# Designing a nanobody against a YdeI/OmpD-associated family protein

How does a binder grip a surface that water already solvates well? The site on this YdeI/OmpD-associated family protein is mostly helical and rich in arginine, with other polar groups and a few nonpolar side chains mixed in. Whatever covers it must compensate for the water it displaces.

Target sequence: MRGRHLLGLSNANRQAAGVAIGDEVEVEVELDTQPRVVVEPPDFARALDDDPVARAAYDGLAYSRKREHVRAIESAKSPDTRRRRIEKAIATLRD

Starting nanobody sequence: EVQLVESGGGVVQPGRSLRLSCAASGFTDNYGSAHWVRQAPGKGLEWIGNIDFLGDTNYNPSLKSLVTISRDDSTNTLYLQMNSLRAEDTAIYYCARDDYDEDYYGVMAYWGKGTLVTVSS

This is the structural model for those sequences.
């Protein structure tokens, strides 16, 4: 289920899950205590910043909820759908 | 505790319409997608469609013209409207909800017990 390009996303990690820089057991601790961060698409970030109520609500969301917003926005197949989803996201956050 | 309870099933005649309900409790919000799935006697699970947290719906192409999914957020209730019912629509109908926690996203991790729809001529 979880196919992915971990090396491309992991800024320090050039290696796959739990394998090494050369010794099969050492690399695994990269998934440690660092907070999980969802990168905001620039257009979504601007919409959030323009709406202090929505921005505050979004910042208070758990990682998984932030990820849902970004997934919905980035999965849009057209610019019009993307704008509509950003507008809906702002409206949902204000509720 | 998370709970999904379907209702509205029963015996209906071919050609009629039926609306099923799914009452959700124990969820703190509407994030993730909510799904309808059915299982006809002796067959596997068939995904009907879903509605995401923004209210956008997606449907199994083979059923798209026959069903409508909607949600009432004020009552935490998911609906499945089915039209022009046929004998092959006889099935147990389940609602399901995605699981999302801090680390990852699980599709259709929570399920109701199902409601039986029998289409009988």

All structures and binding effects here are computed rather than measured, and may be mistaken. Residues are numbered sequentially along each chain, not by an antibody scheme, and belong to the binder unless marked as the target's. Each trial alters the parent, the best design so far.

1. Phe53, in the CDR2 loop, rests against target Glu68, His69 and Ala72. Is Phe53 to Ser positive, negative or null for affinity? Negative, the prediction says. No reliable bound arrangement emerges, probably because a small polar side chain cannot cover the helix as the ring does.

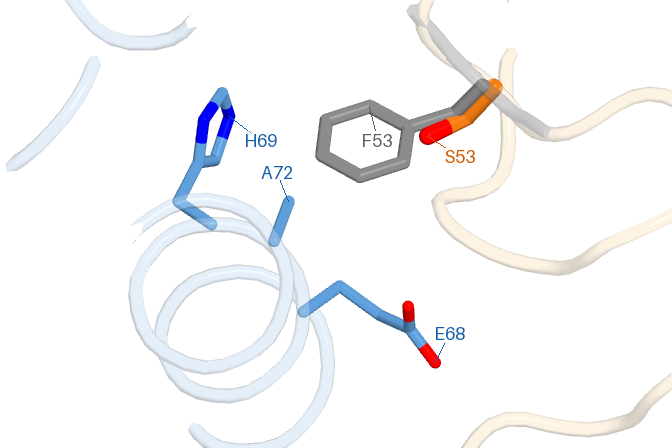
Phe53 to Ser, overlaid on the parent's pose, with the old side chain gray, the new one orange, and target Glu68, His69 and Ala72 blue. Only one of the repeated predictions is pictured each time, with dashes for its possible hydrogen bonds; some don't hold up in repeat predictions, and the text doesn't count them.

2. Tyr31 in CDR1 lies against target Leu61, Arg65, Glu68 and His69, hydrogen bonding to the histidine, while Asp101 in CDR3 has a backbone hydrogen bond with target Ser64. What word describes the effect of Tyr31 to Asp with Asp101 to Asn? Decline, as modelled. The variant cannot be placed with confidence. Losing the ring is a plausible cause, but the two changes are not separated.

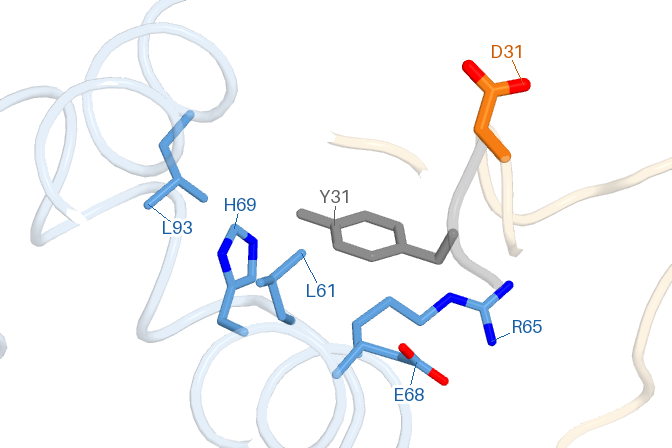
Tyr31 to Asp, overlaid on the parent's pose near target Leu61, Arg65, Glu68 and His69.

3. Does changing only that tyrosine, Tyr31 to Glu, let the binder outperform its parent? No, it is predicted to underperform, again with an uncertain pose. An acid near target Arg65 apparently cannot replace the ring's packing and the hydroxyl's hydrogen bond.

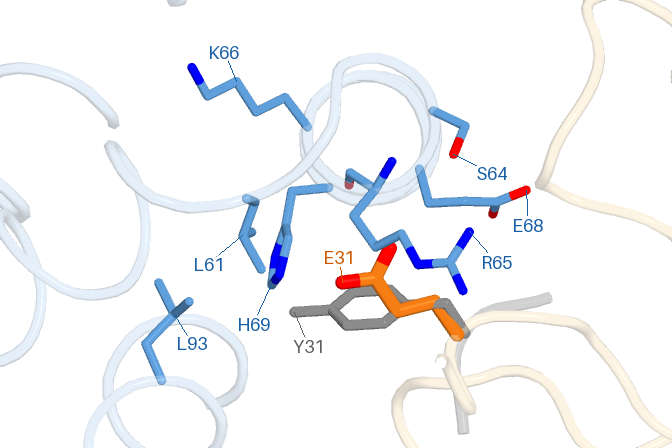
Tyr31 to Glu, overlaid on the parent's pose near target Arg65, Glu68 and His69.

4. Tyr105 in CDR3 leans on target Arg71. In which direction does Tyr105 to Pro push binding? Upward, by prediction, and the change is kept. Proline only grazes target Arg67, but the binder shifts: Glu102 meets target Tyr63, and Tyr100 stops packing against target Ser64. Proline's restricted backbone may favor a more suitable loop shape.

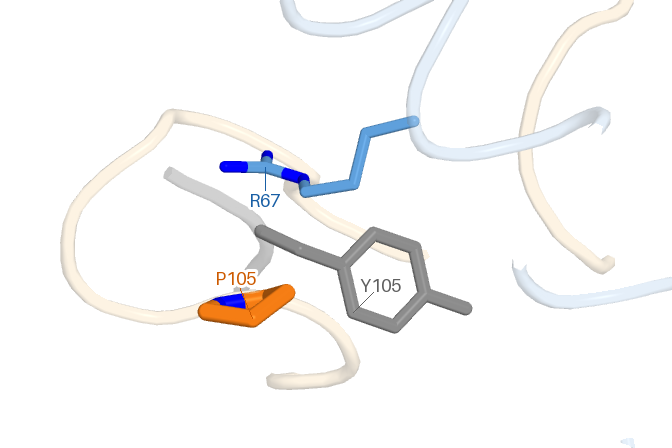
Tyr105 to Pro near target Arg67, with the parent overlaid on the new pose.

5. Phe53 still covers target Glu68, His69 and Ala72. Is Phe53 to Ala better, worse or the same for binding? Far worse, as computed, with no dependable pose. Alanine is nonpolar, so greasiness without bulk seems insufficient here.

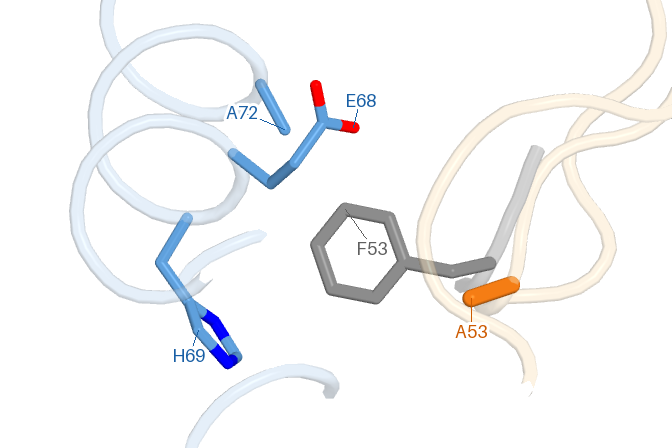
Phe53 to Ala, overlaid on the parent's pose beside target Glu68, His69 and Ala72.

6. Asn58 in CDR2 has no lasting contact with the target. Would you rate Asn58 to Glu positive, negative or null? Null is the prediction, so the parent stays. The pose shifts and Glu102 leaves target Tyr63, while the new glutamate finds no partner, which may explain why its charge adds nothing.

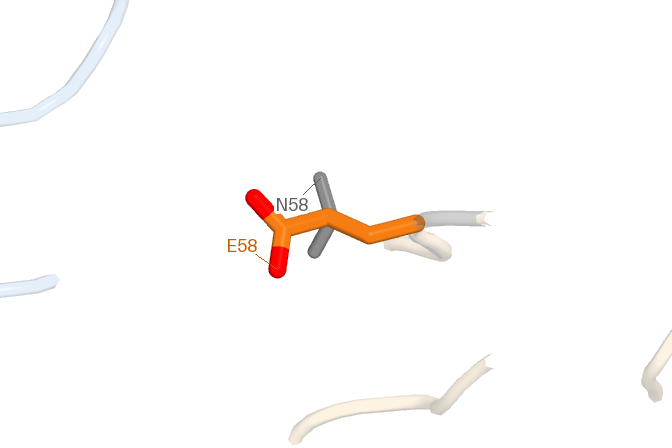
Asn58 to Glu in the new pose, with no target residue near enough to draw.

7. In CDR3, Tyr100 touches target Glu68. Glu102 lies against target Arg36 and Tyr63, forming a salt bridge with the former and a backbone hydrogen bond with target Arg67. What word sums up Tyr100 to Pro with Glu102 to Leu? Improvement, as predicted, and both carry forward. In a shifted pose, Pro100 packs against target Arg65 and Glu68 and makes a backbone hydrogen bond to target Arg67, which Leu102 merely brushes. Asp101 gains a hydrogen bond to target Ser64 and a salt bridge to target Arg65, and Asp103 settles against target Arg67. The whole loop seems better seated, though neither change can be credited alone.

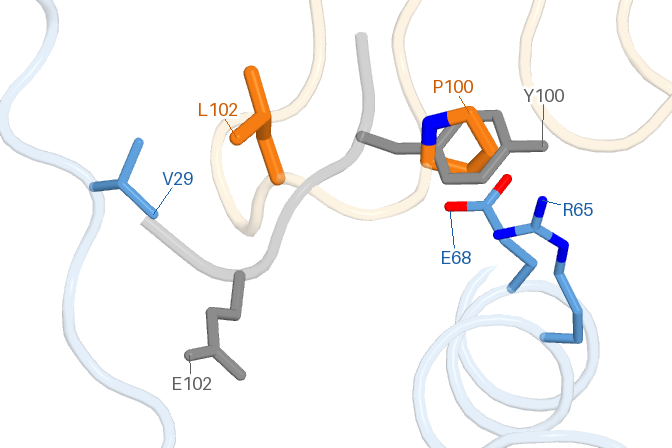
Tyr100 to Pro and Glu102 to Leu in the new pose, with target Val29, Arg65 and Glu68.

8. Tyr31 now contacts target Arg65, Glu68 and His69, keeping its hydrogen bond. Does Tyr31 to His outperform the parent? No, it is expected to fall far short, and no trustworthy pose appears. Histidine is aromatic, but probably too short and polar to stand in for tyrosine.

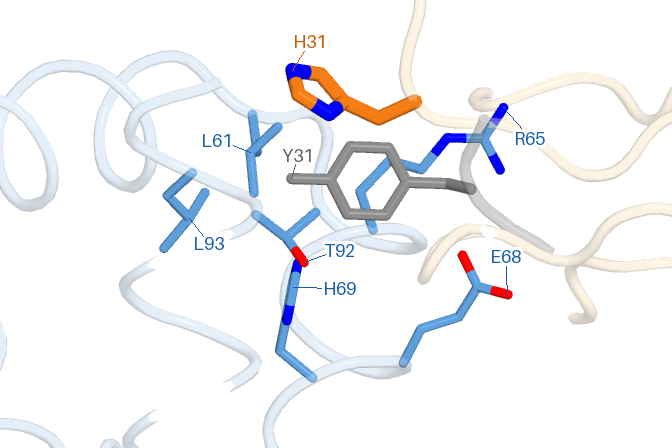
Tyr31 to His among target Leu61, Arg65, Glu68 and His69.

9. Neither Ser33 in CDR1 nor Gly106 in CDR3 steadily touches the target. Which way do Ser33 to Pro and Gly106 to Asn together move binding? Downward, in the model. Pro33 skims target Glu68, and Asn106 stays unengaged. As the binder shifts, Leu102 gains a backbone hydrogen bond to target Arg67, but Gly32 loses one to target Glu68. Either change could disturb its loop's backbone.

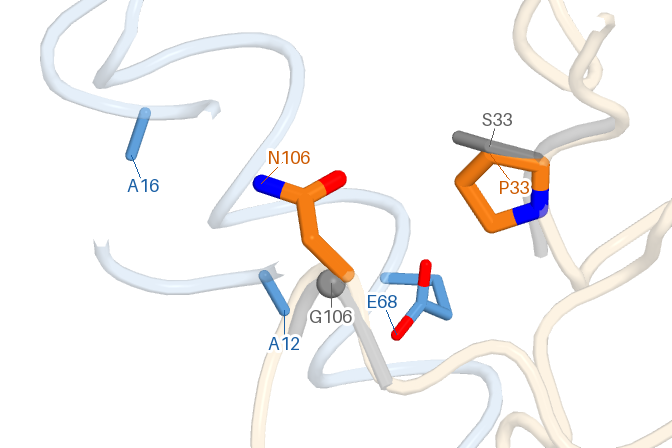
Ser33 to Pro and Gly106 to Asn in the new pose, with target Ala12, Ala16 and Glu68.

10. In CDR2, Leu54 lies against target Arg85 and Lys88, and Gly55 just reaches that lysine. Is Leu54 to Trp with Gly55 to Gln better, worse or the same? Far worse, by prediction. The binder adopts a different pose, with tryptophan touching target His69, Ala72, Arg85 and Lys88 and glutamine holding nothing steadily. Added bulk or the loss of glycine's flexibility may force the rearrangement.

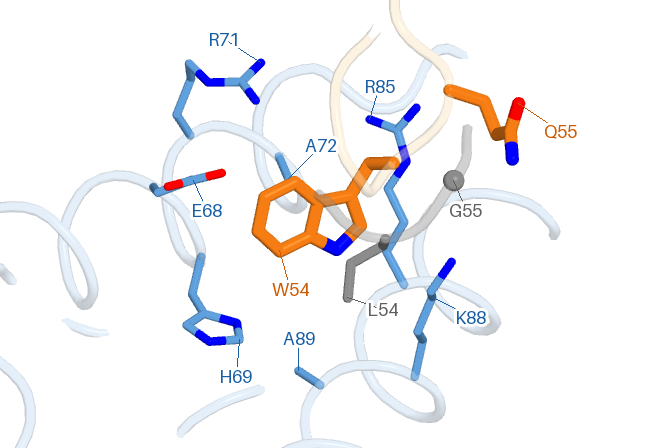
Leu54 to Trp and Gly55 to Gln, with target His69, Ala72, Arg85 and Lys88.

11. Phe53 retains its patch on target Glu68, His69 and Ala72. How would you rate Phe53 to Gln for affinity? Strongly negative, as computed, with the placement unresolved. Glutamine offers length, but presumably lacks the flat nonpolar face this patch needs.

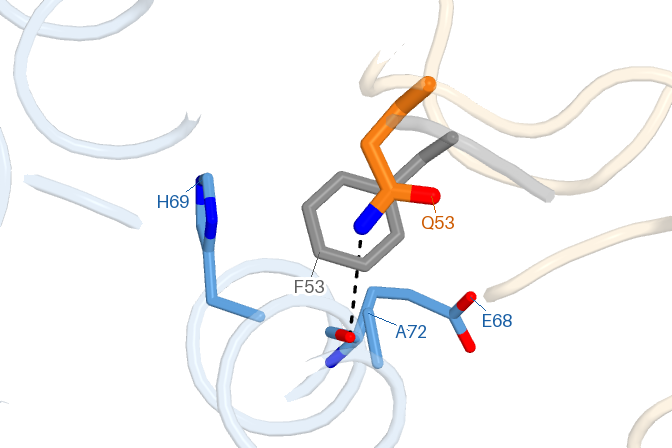
Phe53 to Gln beside target Glu68, His69 and Ala72.

12. Pro100 sits against target Arg65 and Glu68, its backbone bonded to target Arg67. What follows from Pro100 to Asp? Decline is predicted. Aspartate keeps the backbone bond and forms salt bridges with target Arg67 and Arg71, but presses against the like-charged target Glu68. The pose shifts, and Asp103 loses its packing with target Arg67 and its salt bridge to target Arg71. Repulsion and a looser loop may outweigh the new pairings.

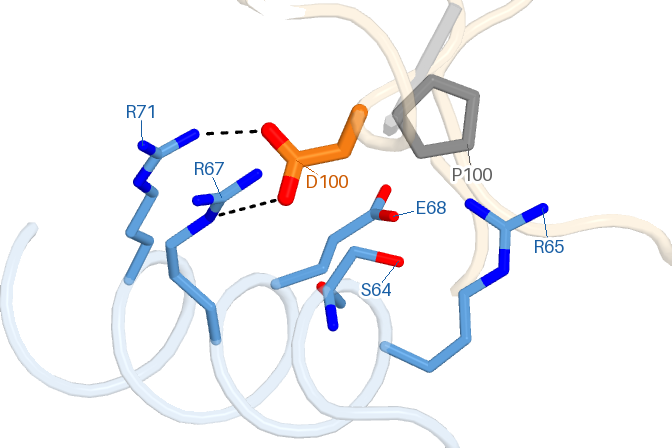
Pro100 to Asp in the new pose, with target Arg65, Arg67, Glu68 and Arg71.

13. Asp56 in CDR2 forms salt bridges with target Arg84, Arg85 and Lys88, and Pro105 now rests on target Arg71. Does Asp56 to Glu with Pro105 to Trp beat the parent? No, its modelled binding is weaker. In the shifted pose, Glu56 pairs only with target Arg84 and Lys88, Trp105 hardly reaches target Arg71, and Asp103 stops packing against target Arg67. The longer acid, the lost proline or both could be responsible.

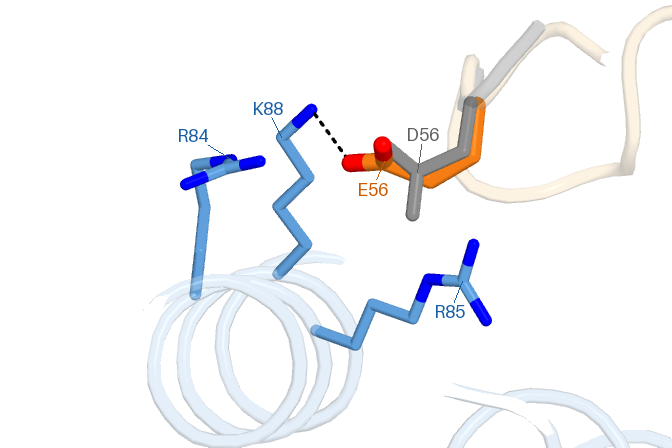
Asp56 to Glu facing target Arg84, Arg85 and Lys88.

14. Leu54 nestles against target Arg85 and Lys88. Where does Leu54 to Met send binding? Sharply downward, according to the prediction. Methionine keeps both neighbors and adds target Ala89, while the binder shifts and Pro105 leaves target Arg71. Leucine's branched shape may matter, though the contacts hardly explain so large a drop.

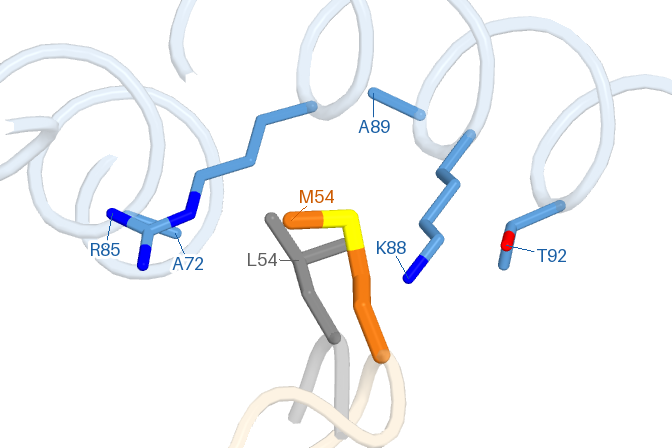
Leu54 to Met near target Arg85, Lys88 and Ala89.

15. Val107 in CDR3 makes no persistent target contact. Is Val107 to Gln better, worse or the same? Better, as computed, and this variant becomes the parent. Glutamine has no steady partner either. With a shift in pose, Leu102 gains a backbone hydrogen bond to target Arg67, while Asp103 loses its packing there and its salt bridge to target Arg71. These contacts leave the gain unexplained.

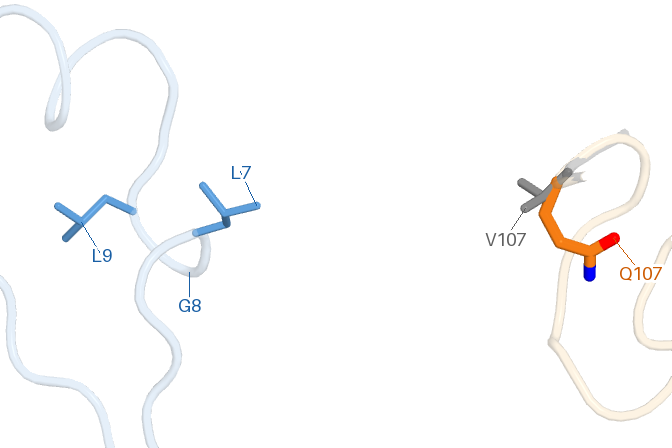
Val107 to Gln with target Leu7, Gly8 and Leu9.

16. In this parent, Leu54 again touches target Arg85 and Lys88. Is Leu54 to Phe positive, negative or null? Strongly negative for predicted affinity. The ring contacts target His69, Ala72, Lys88 and Ala89, and the residue gains a backbone hydrogen bond with the lysine. Phe53, however, slides off target Glu68 and Ala72 and onto target Thr92. The neighboring rings appear to compete for one patch.

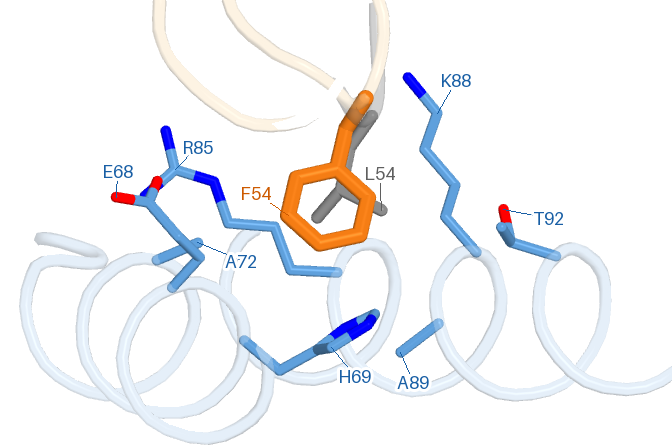
Leu54 to Phe with target His69, Ala72, Lys88, Ala89 and Thr92.

17. Asp101 hydrogen bonds to target Ser64 and pairs with target Arg65. What consequence, has Asp101 to Glu? None, near enough, in the prediction, so the parent stays. Glutamate keeps both interactions and adds a backbone hydrogen bond to target Arg67, while Leu54 reaches target Ala89. Either acid seems to fit.

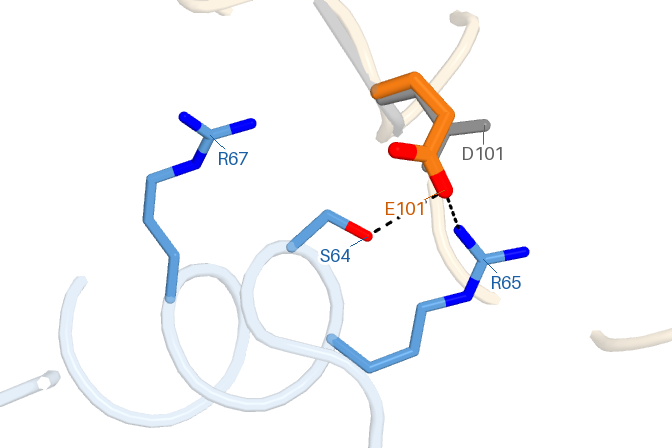
Asp101 to Glu in the new pose, with target Ser64, Arg65 and Arg67.

The best design comes from trial 15 and carries Tyr100 to Pro, Glu102 to Leu, Tyr105 to Pro and Val107 to Gln. It is predicted to bind far better than the start, with a confidently modelled interface.

Final sequence: EVQLVESGGGVVQPGRSLRLSCAASGFTDNYGSAHWVRQAPGKGLEWIGNIDFLGDTNYNPSLKSLVTISRDDSTNTLYLQMNSLRAEDTAIYYCARDDPDLDYPGQMAYWGKGTLVTVSS

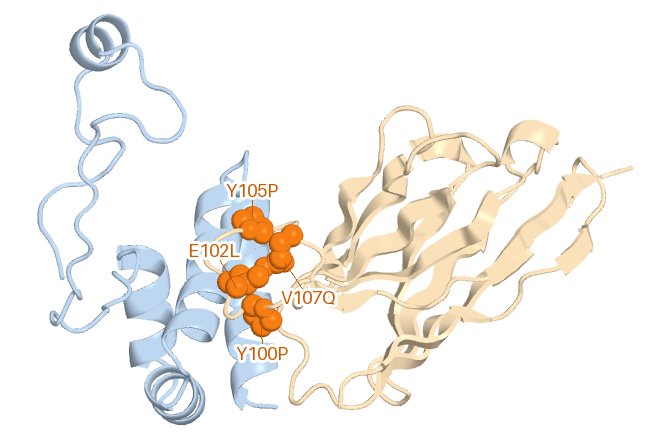
The final complex, with the target pale blue, the binder pale orange and side chains that differ from the start as orange spheres.

The predictions favor an aromatic core, with Tyr31 and Phe53 covering the target helix around Glu68 and His69, and a compact, branched Leu54 against target Arg85 and Lys88. Acids surround this core: Asp29 and Asp101 pair with target Arg65, Asp56 with target Arg84 and Arg85, and Asp103 with target Arg67. Glutamate serves about equally at position 101. Backbone hydrogen bonds join Gly32 to target Glu68, and Pro100 and Leu102 to target Arg67.

The predicted gains all lie in CDR3, probably through loop shape: proline at 105, proline at 100 together with leucine at 102, and glutamine at 107. The predictions argue against smaller or more polar residues at 31 and 53, longer or bulkier ones at 54, and an acid beside target Glu68, however positive the surrounding surface looks.